Student: A tryptophan on one of the target's strands catches my eye. The target is a peptidase S24/S26A/S26B/S26C domain-containing protein from Enterobacterales, and the design is a 72-residue minibinder.

The target sequence is: MDISYSCGPGSNNKDYPDIIRSISLEPDYARRVFGGRSNNVIRAINANGDSMKGTIDPEDLVFIDISVKYFDGDGVYAFTYGSTSHIKRLQMVKNTLTVISDNPAYANWSIEKEDEDQMHINGKVIINWPMRLVRFA

The starting binder is: SSIMILNVMGKRVDVVRRGKIYNVEVPVEKKDLMDFIIIFVFKFMRENPDVKVKNSEVEYLGGILYIKLTAK

Backbone model:
């Protein structure tokens, strides 16, 4: 079996609980999917909000490699800035991290050098699975 | 139509394809529901790397998990 699954503690928002599961991948499968990292730790969450609409829609399953703790190239990241949590596209432009919402109704913003210690990368999005929850009874 | 068989949490899952639509109906205990969905998604992606899913709709009624996938 080239996928190992282990159940980790869930993360709860007070009003909209997210689903977080730990998924352990065998090294060869992890290498095929993520390009050579053998120690990836994957968490699954449901997307909330619409700032990434067109790339990550509300209710989508988002798979995040939480072993990624630093910016390692342009991509979609989970991070905290001050007291708020975000899933956004990050792009490095001349030593400035630009935070991009793929929904054009939202403004982009930048993290200035003097504010970088307020930012903590929690992981990098590797897979988005489009999902809509029609009925749960 | 065609049928692809996946093993998800020790259960046989028949994935019935008709054109670009894939349907699943499988009894799942409520306590296992989200783990089942997550593992199904990973196994589907592994077995169908060239399928780009446009939409997936999930319903749970009377102890039965229903998944409808629409491919691009």
């Amino acid at each position: 079996m080239d996928i190992s699954y282990s159940c980790g503690p869930g993360s709860n928002n007070k009003d909209y609980p997210d689903i977080i599961r730990s998924i352990s991948l065998e090294p060869d499968y992890a290498r095929r999917v993520f390009g050579g990292r053998s120690n990836n730790v994957i968490r699954a969450i449901n997307a909330n909000g619409d700032s990434m609409k067109g790339t990550i829609d509300p209710e989508d399953l988002v798979f995040i490699d939480i072993s990624v703790k630093y910016f390692d190239g342009d991509g979609v990241y989970a991070f905290t800035y001050g007291s708020t949590s975000h899933i956004k596209r990050l792009q490095m432009v001349k030593n400035t991290l630009t935070v991009i919402s793929d929904n054009p109704a939202y403004a982009n913003w930048s993290i200035e050098k003097e504010d970088e210690d307020q930012m903590h990368i929690n992981g990098k999005v590797i897979i988005n699975w489009p999902m809509r929850l029609v009925r749960f009874a | 139509s065609s049928i692809m068989i996946l093993n998800v949490m020790g259960k046989r899952v028949d994935v019935v394809r008709r054109g670009k639509i894939y349907n699943v109906e499988v009894p799942v205990e409520k306590k296992d529901l989200m783990d089942f969905i997550i593992i199904f998604v990973f196994k589907f992606m592994r077995e169908n790397p060239d399928v780009k899913v446009k939409n997936s709709e999930v319903e749970y009624l009377g102890g039965i998990l229903y998944i409808k996938l629409t491919a691009k």

How do they meet?

Tutor: Every structure and outcome here comes from computation, with nothing measured. That tryptophan is the target's Trp129. The binder's first helix lies against it and nearby hydrophobic residues, while the binder's fourth strand pairs with the target's C-terminal stretch. Each mutant is compared with the baseline, the best design so far.

Student: What does isoleucine 39 to valine do in the binder?

Tutor: It is predicted to be neutral, so the baseline stays. Ile39, on the helix, has no consistent partner. Valine touches the target's Tyr5, and contacts appear elsewhere, but they bring no net gain.

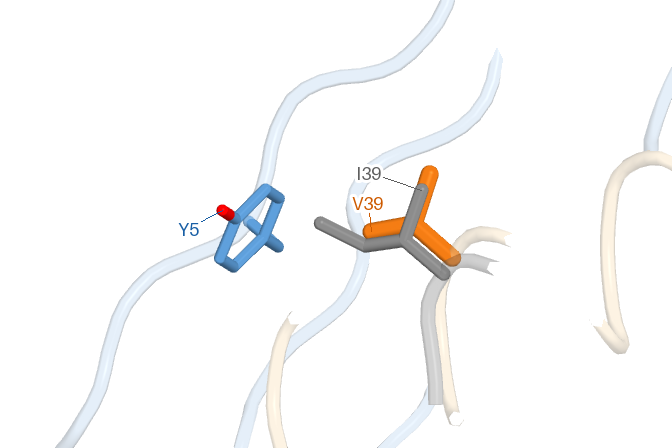
Isoleucine 39 to valine is shown near target Tyr5, with the old side chain gray, the new one orange and target residues blue. These views use one predicted model apiece and draw its polar contacts as dashes; the discussion ignores those that don't recur across predictions.

Student: And valine 53 to phenylalanine?

Tutor: Predicted affinity falls. Val53 sits in a binder loop against the target's Trp129, and the mutant has no reliable placement. The larger ring may not fit there.

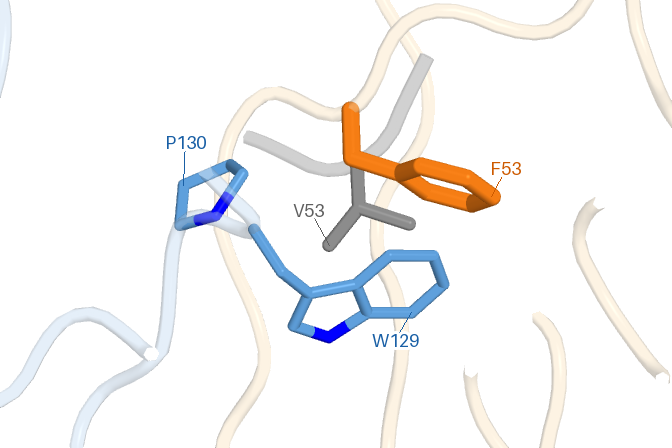
Valine 53 to phenylalanine is shown with target Trp129 and Pro130.

Student: What about serine 56 to valine?

Tutor: That is predicted to be strongly deleterious. Ser56, on the binder's fourth strand, hydrogen-bonds to the target's Trp129 and the backbone of Pro130, while its own backbone pairs with Pro130 and Arg132. Valine has no hydroxyl, which may explain why no convincing complex emerges.

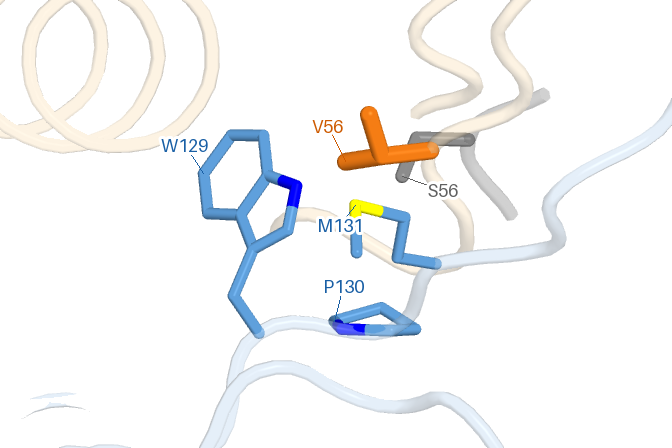
Serine 56 to valine is overlaid on the baseline pose, with target Trp129, Pro130 and Met131.

Student: How does valine 41 to threonine fare?

Tutor: Predicted affinity is far lower. The helix's Val41 rests against the target's Phe63 and Trp129, and with threonine the pose becomes uncertain. The two side chains are similar in shape, so the likely cost is burying a hydroxyl among aromatic rings.

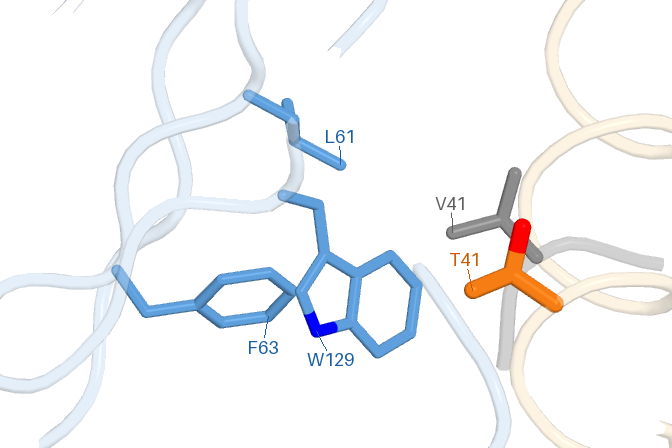
Valine 41 to threonine is shown with target Leu61, Phe63 and Trp129.

Student: Suppose valine 53 to isoleucine comes with asparagine 55 to tryptophan.

Tutor: The pair is disfavored by the calculation. In the baseline, Val53 meets the target's Trp129, and Asn55, on the fourth strand, only grazes its Pro130. The mutant cannot be placed reliably, and neither mutation can take the blame alone.

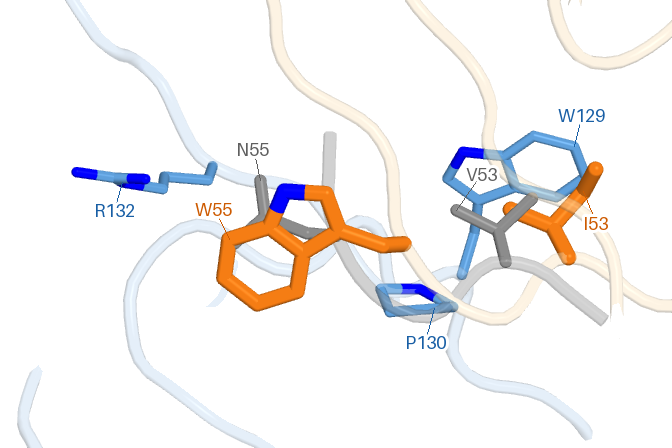
Valine 53 to isoleucine and asparagine 55 to tryptophan are shown with target Trp129, Pro130 and Arg132.

Student: What about the binder's leucine 61 to glutamate?

Tutor: Predicted affinity is about unchanged, and leucine stays. This strand residue trades nonpolar contact with the target's Arg135 for a salt bridge to it. Arginine offers both a hydrocarbon stem and a charged tip, so either partner may serve.

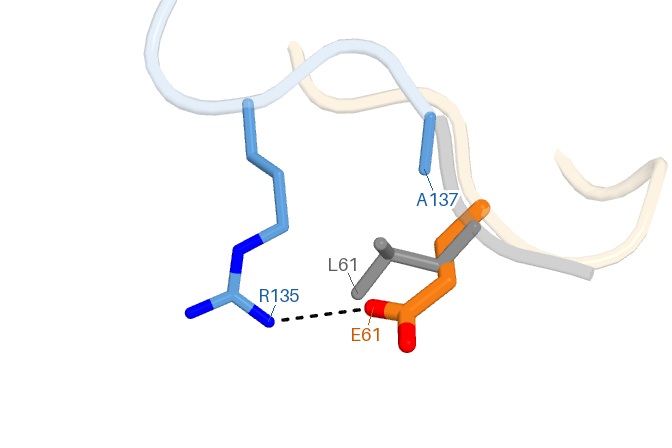
Leucine 61 to glutamate is shown with target Arg135 and Ala137.

Student: And aspartate 35 to tyrosine with asparagine 55 to valine?

Tutor: Together they are predicted to impair binding severely, leaving no trustworthy pose. Tyrosine cannot keep the salt bridge from the helix's Asp35 to the target's Arg21, and valine replaces a polar residue beside the target's Pro130. Either could matter.

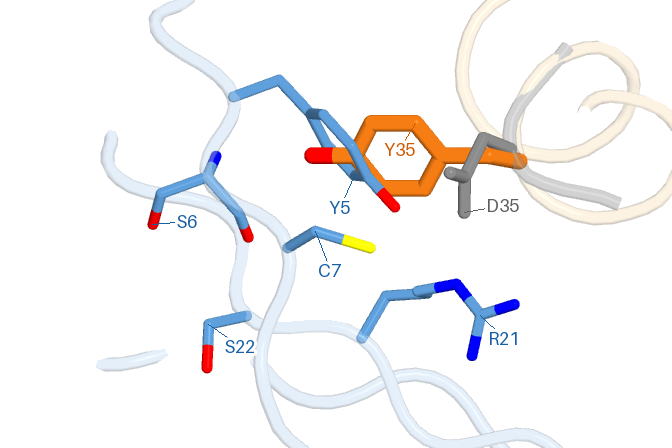
Aspartate 35 to tyrosine is overlaid on the baseline pose, with target Tyr5, Ser6, Cys7, Arg21 and Ser22.

Student: What of isoleucine 39 to glutamate with arginine 46 to glutamine?

Tutor: This mutant is predicted to be beneficial, and both mutations enter the baseline. Position 39 still lacks a steady partner. Further along the helix, Gln46 keeps arginine's contact with the target's Tyr29 and also reaches its Glu26. That may help, as may a polar residue at 39, but their effects cannot be separated.

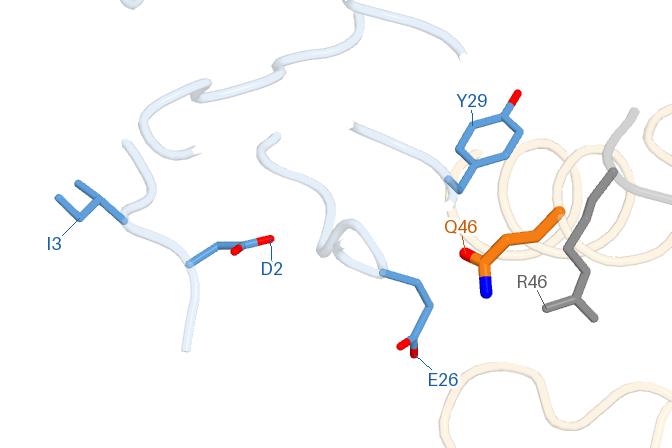
Arginine 46 to glutamine is shown with target Asp2, Ile3, Glu26 and Tyr29.

Student: How about methionine 34 to leucine?

Tutor: Predicted affinity is lower. In this baseline, the helix's Met34 brushes the target's Arg21 and Asn46, whereas leucine brushes Ile19. The binder's Gln46 also loses touch with the target's Glu26. Such light contacts do not explain the result well.

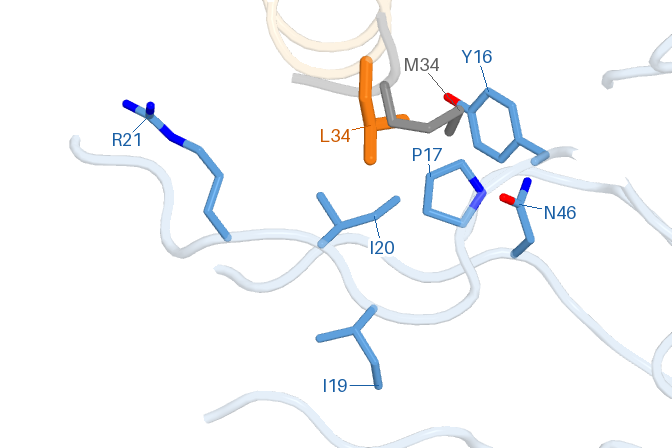
Methionine 34 to leucine is shown with target residues including Ile19, Arg21 and Asn46.

Student: What does asparagine 55 to leucine do?

Tutor: Predicted affinity falls sharply. Asn55 hardly meets the target's Pro130, yet the mutant has no dependable pose, so the contacts offer little explanation. This single mutation does show that the position matters in its own right.

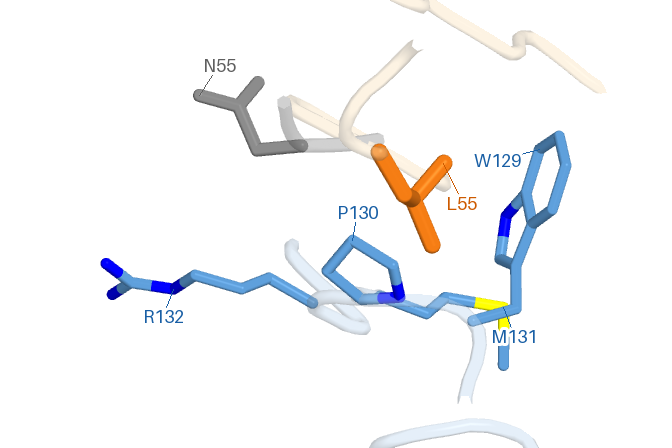
Asparagine 55 to leucine is overlaid on the baseline pose, with target Trp129 through Arg132.

Student: And methionine 45 to isoleucine?

Tutor: It is predicted to be neutral, so methionine remains. On the helix, Met45 lies against the target's Phe63, Ile127 and Trp129. Isoleucine keeps Trp129 and exchanges the others for Val33, while the binder's Gln46 loses the target's Glu26. Another hydrophobic shape apparently serves about as well.

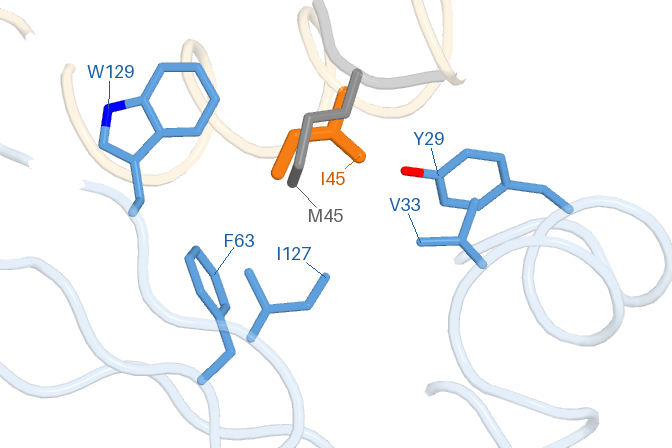
Methionine 45 to isoleucine is shown with target Tyr29, Val33, Phe63, Ile127 and Trp129.

Student: What happens with glutamine 46 to alanine?

Tutor: Predicted affinity rises, and Ala46 is carried forward. It gives up the target's Glu26, keeps Tyr29 and meets Arg32, to which its backbone also hydrogen-bonds. The binder's Phe42 and Met45 gain contact with the target's Val33, and the binder's Lys43 with Tyr29. A small, helix-friendly residue plausibly lets the helix settle closer.

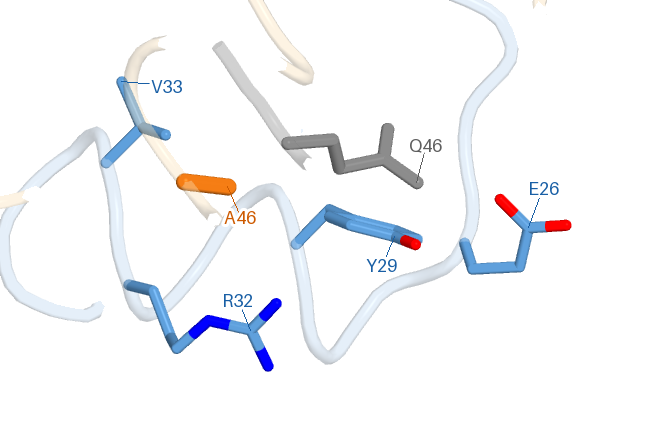
Glutamine 46 to alanine is shown with target Glu26, Tyr29, Arg32 and Val33.

Student: And asparagine 55 to glutamate?

Tutor: Predicted affinity holds level, and asparagine stays. Both residues only skim the target's Pro130. Set beside the leucine mutant, this suggests that the position prefers a polar side chain.

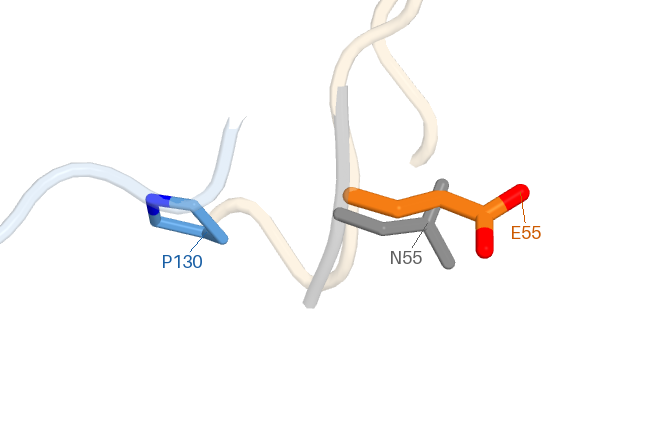
Asparagine 55 to glutamate is shown with target Pro130.

Student: What about valine 41 to lysine with asparagine 55 to phenylalanine?

Tutor: They are heavily disfavored by the calculation, and the binder's placement becomes unclear. Val41 nestles among the target's Leu61, Phe63 and Trp129, probably a poor home for a charge. Phenylalanine also makes position 55 hydrophobic, so both mutations are suspects.

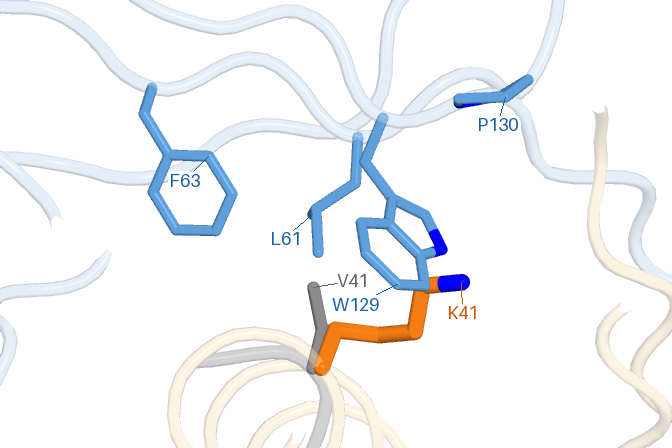
Valine 41 to lysine is overlaid on the baseline pose, with target Leu61, Phe63, Trp129 and Pro130.

Student: How does phenylalanine 42 to valine fare?

Tutor: It is predicted to improve binding greatly, and joins the baseline. Phe42 contacts the target's Leu25, Tyr29, Ala30, Val33 and Phe34. Valine keeps Leu25, Val33 and Phe34 and adds Phe63. Next to it on the helix, Lys43 now touches the target's Leu25 and forms a salt bridge with Glu26. The smaller side chain seems to seat the helix better, even though the binder's Glu39 ends up near the like-charged Glu26.

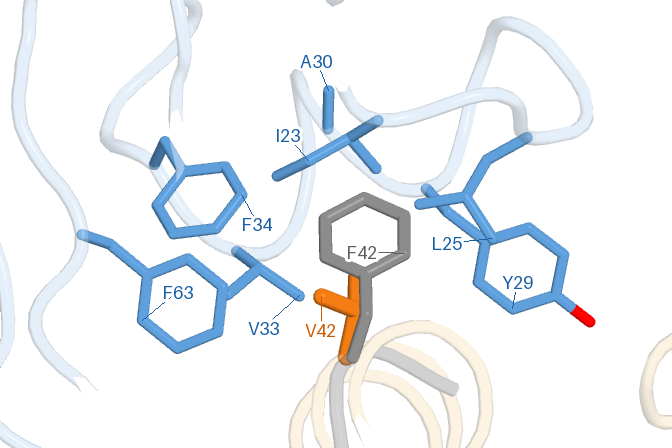
Phenylalanine 42 to valine is shown with target residues including Leu25, Tyr29, Val33, Phe34 and Phe63.

Student: And methionine 45 to lysine?

Tutor: That is predicted to be highly deleterious. Met45 now lies among the target's Val33, Ile127 and Trp129, and lysine yields no credible pose. Since isoleucine is tolerated in an earlier baseline, the likely problem is a charge in a hydrophobic patch.

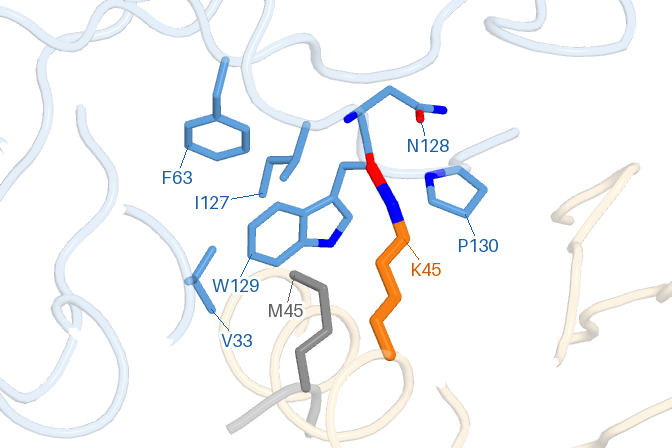
Methionine 45 to lysine is shown with target residues including Val33, Phe63, Ile127 and Trp129.

Student: Which design is best overall?

Tutor: The one with Glu39, Val42 and Ala46, whose predicted affinity is far higher than the starting binder's and whose interface is modelled with confidence.

Its sequence is: SSIMILNVMGKRVDVVRRGKIYNVEVPVEKKDLMDFIIEFVVKFMAENPDVKVKNSEVEYLGGILYIKLTAK

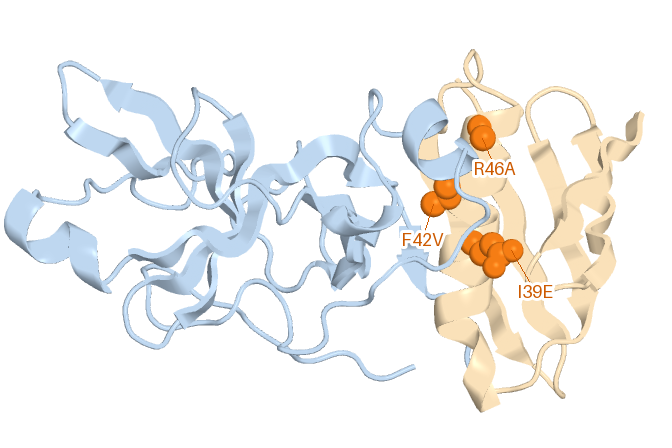
The final complex is shown with the target pale blue, the binder pale orange and side chains that differ from the start as orange spheres.

Student: So what does this target want from a binder?

Tutor: The predictions favor a hydrophobic helix face, with the binder's Val41 and Met45 against the target's Trp129, and a compact Val53 alongside. The binder's Ile38, Phe44 and Leu69 add nonpolar contacts, though no mutant tests them. Small side chains are favored at 42 and 46, where valine and alanine face the target's surface from Leu25 to Phe34.

On the fourth strand, the predictions favor serine at 56, with its hydrogen bonds, and a polar residue at 55. The backbones of Ser56, Val58 and Tyr60 pair with the target's tail. Around this core, the binder's Asp35, Lys43 and Glu59 form modelled salt bridges with the target's Arg21, Glu26 and Arg135, respectively.

The predictions argue against a hydroxyl at 41, a positive charge at 45, a bulky ring at 42 or 53, leucine at 34, a hydrophobic residue at 55, and loss of the hydroxyl at 56.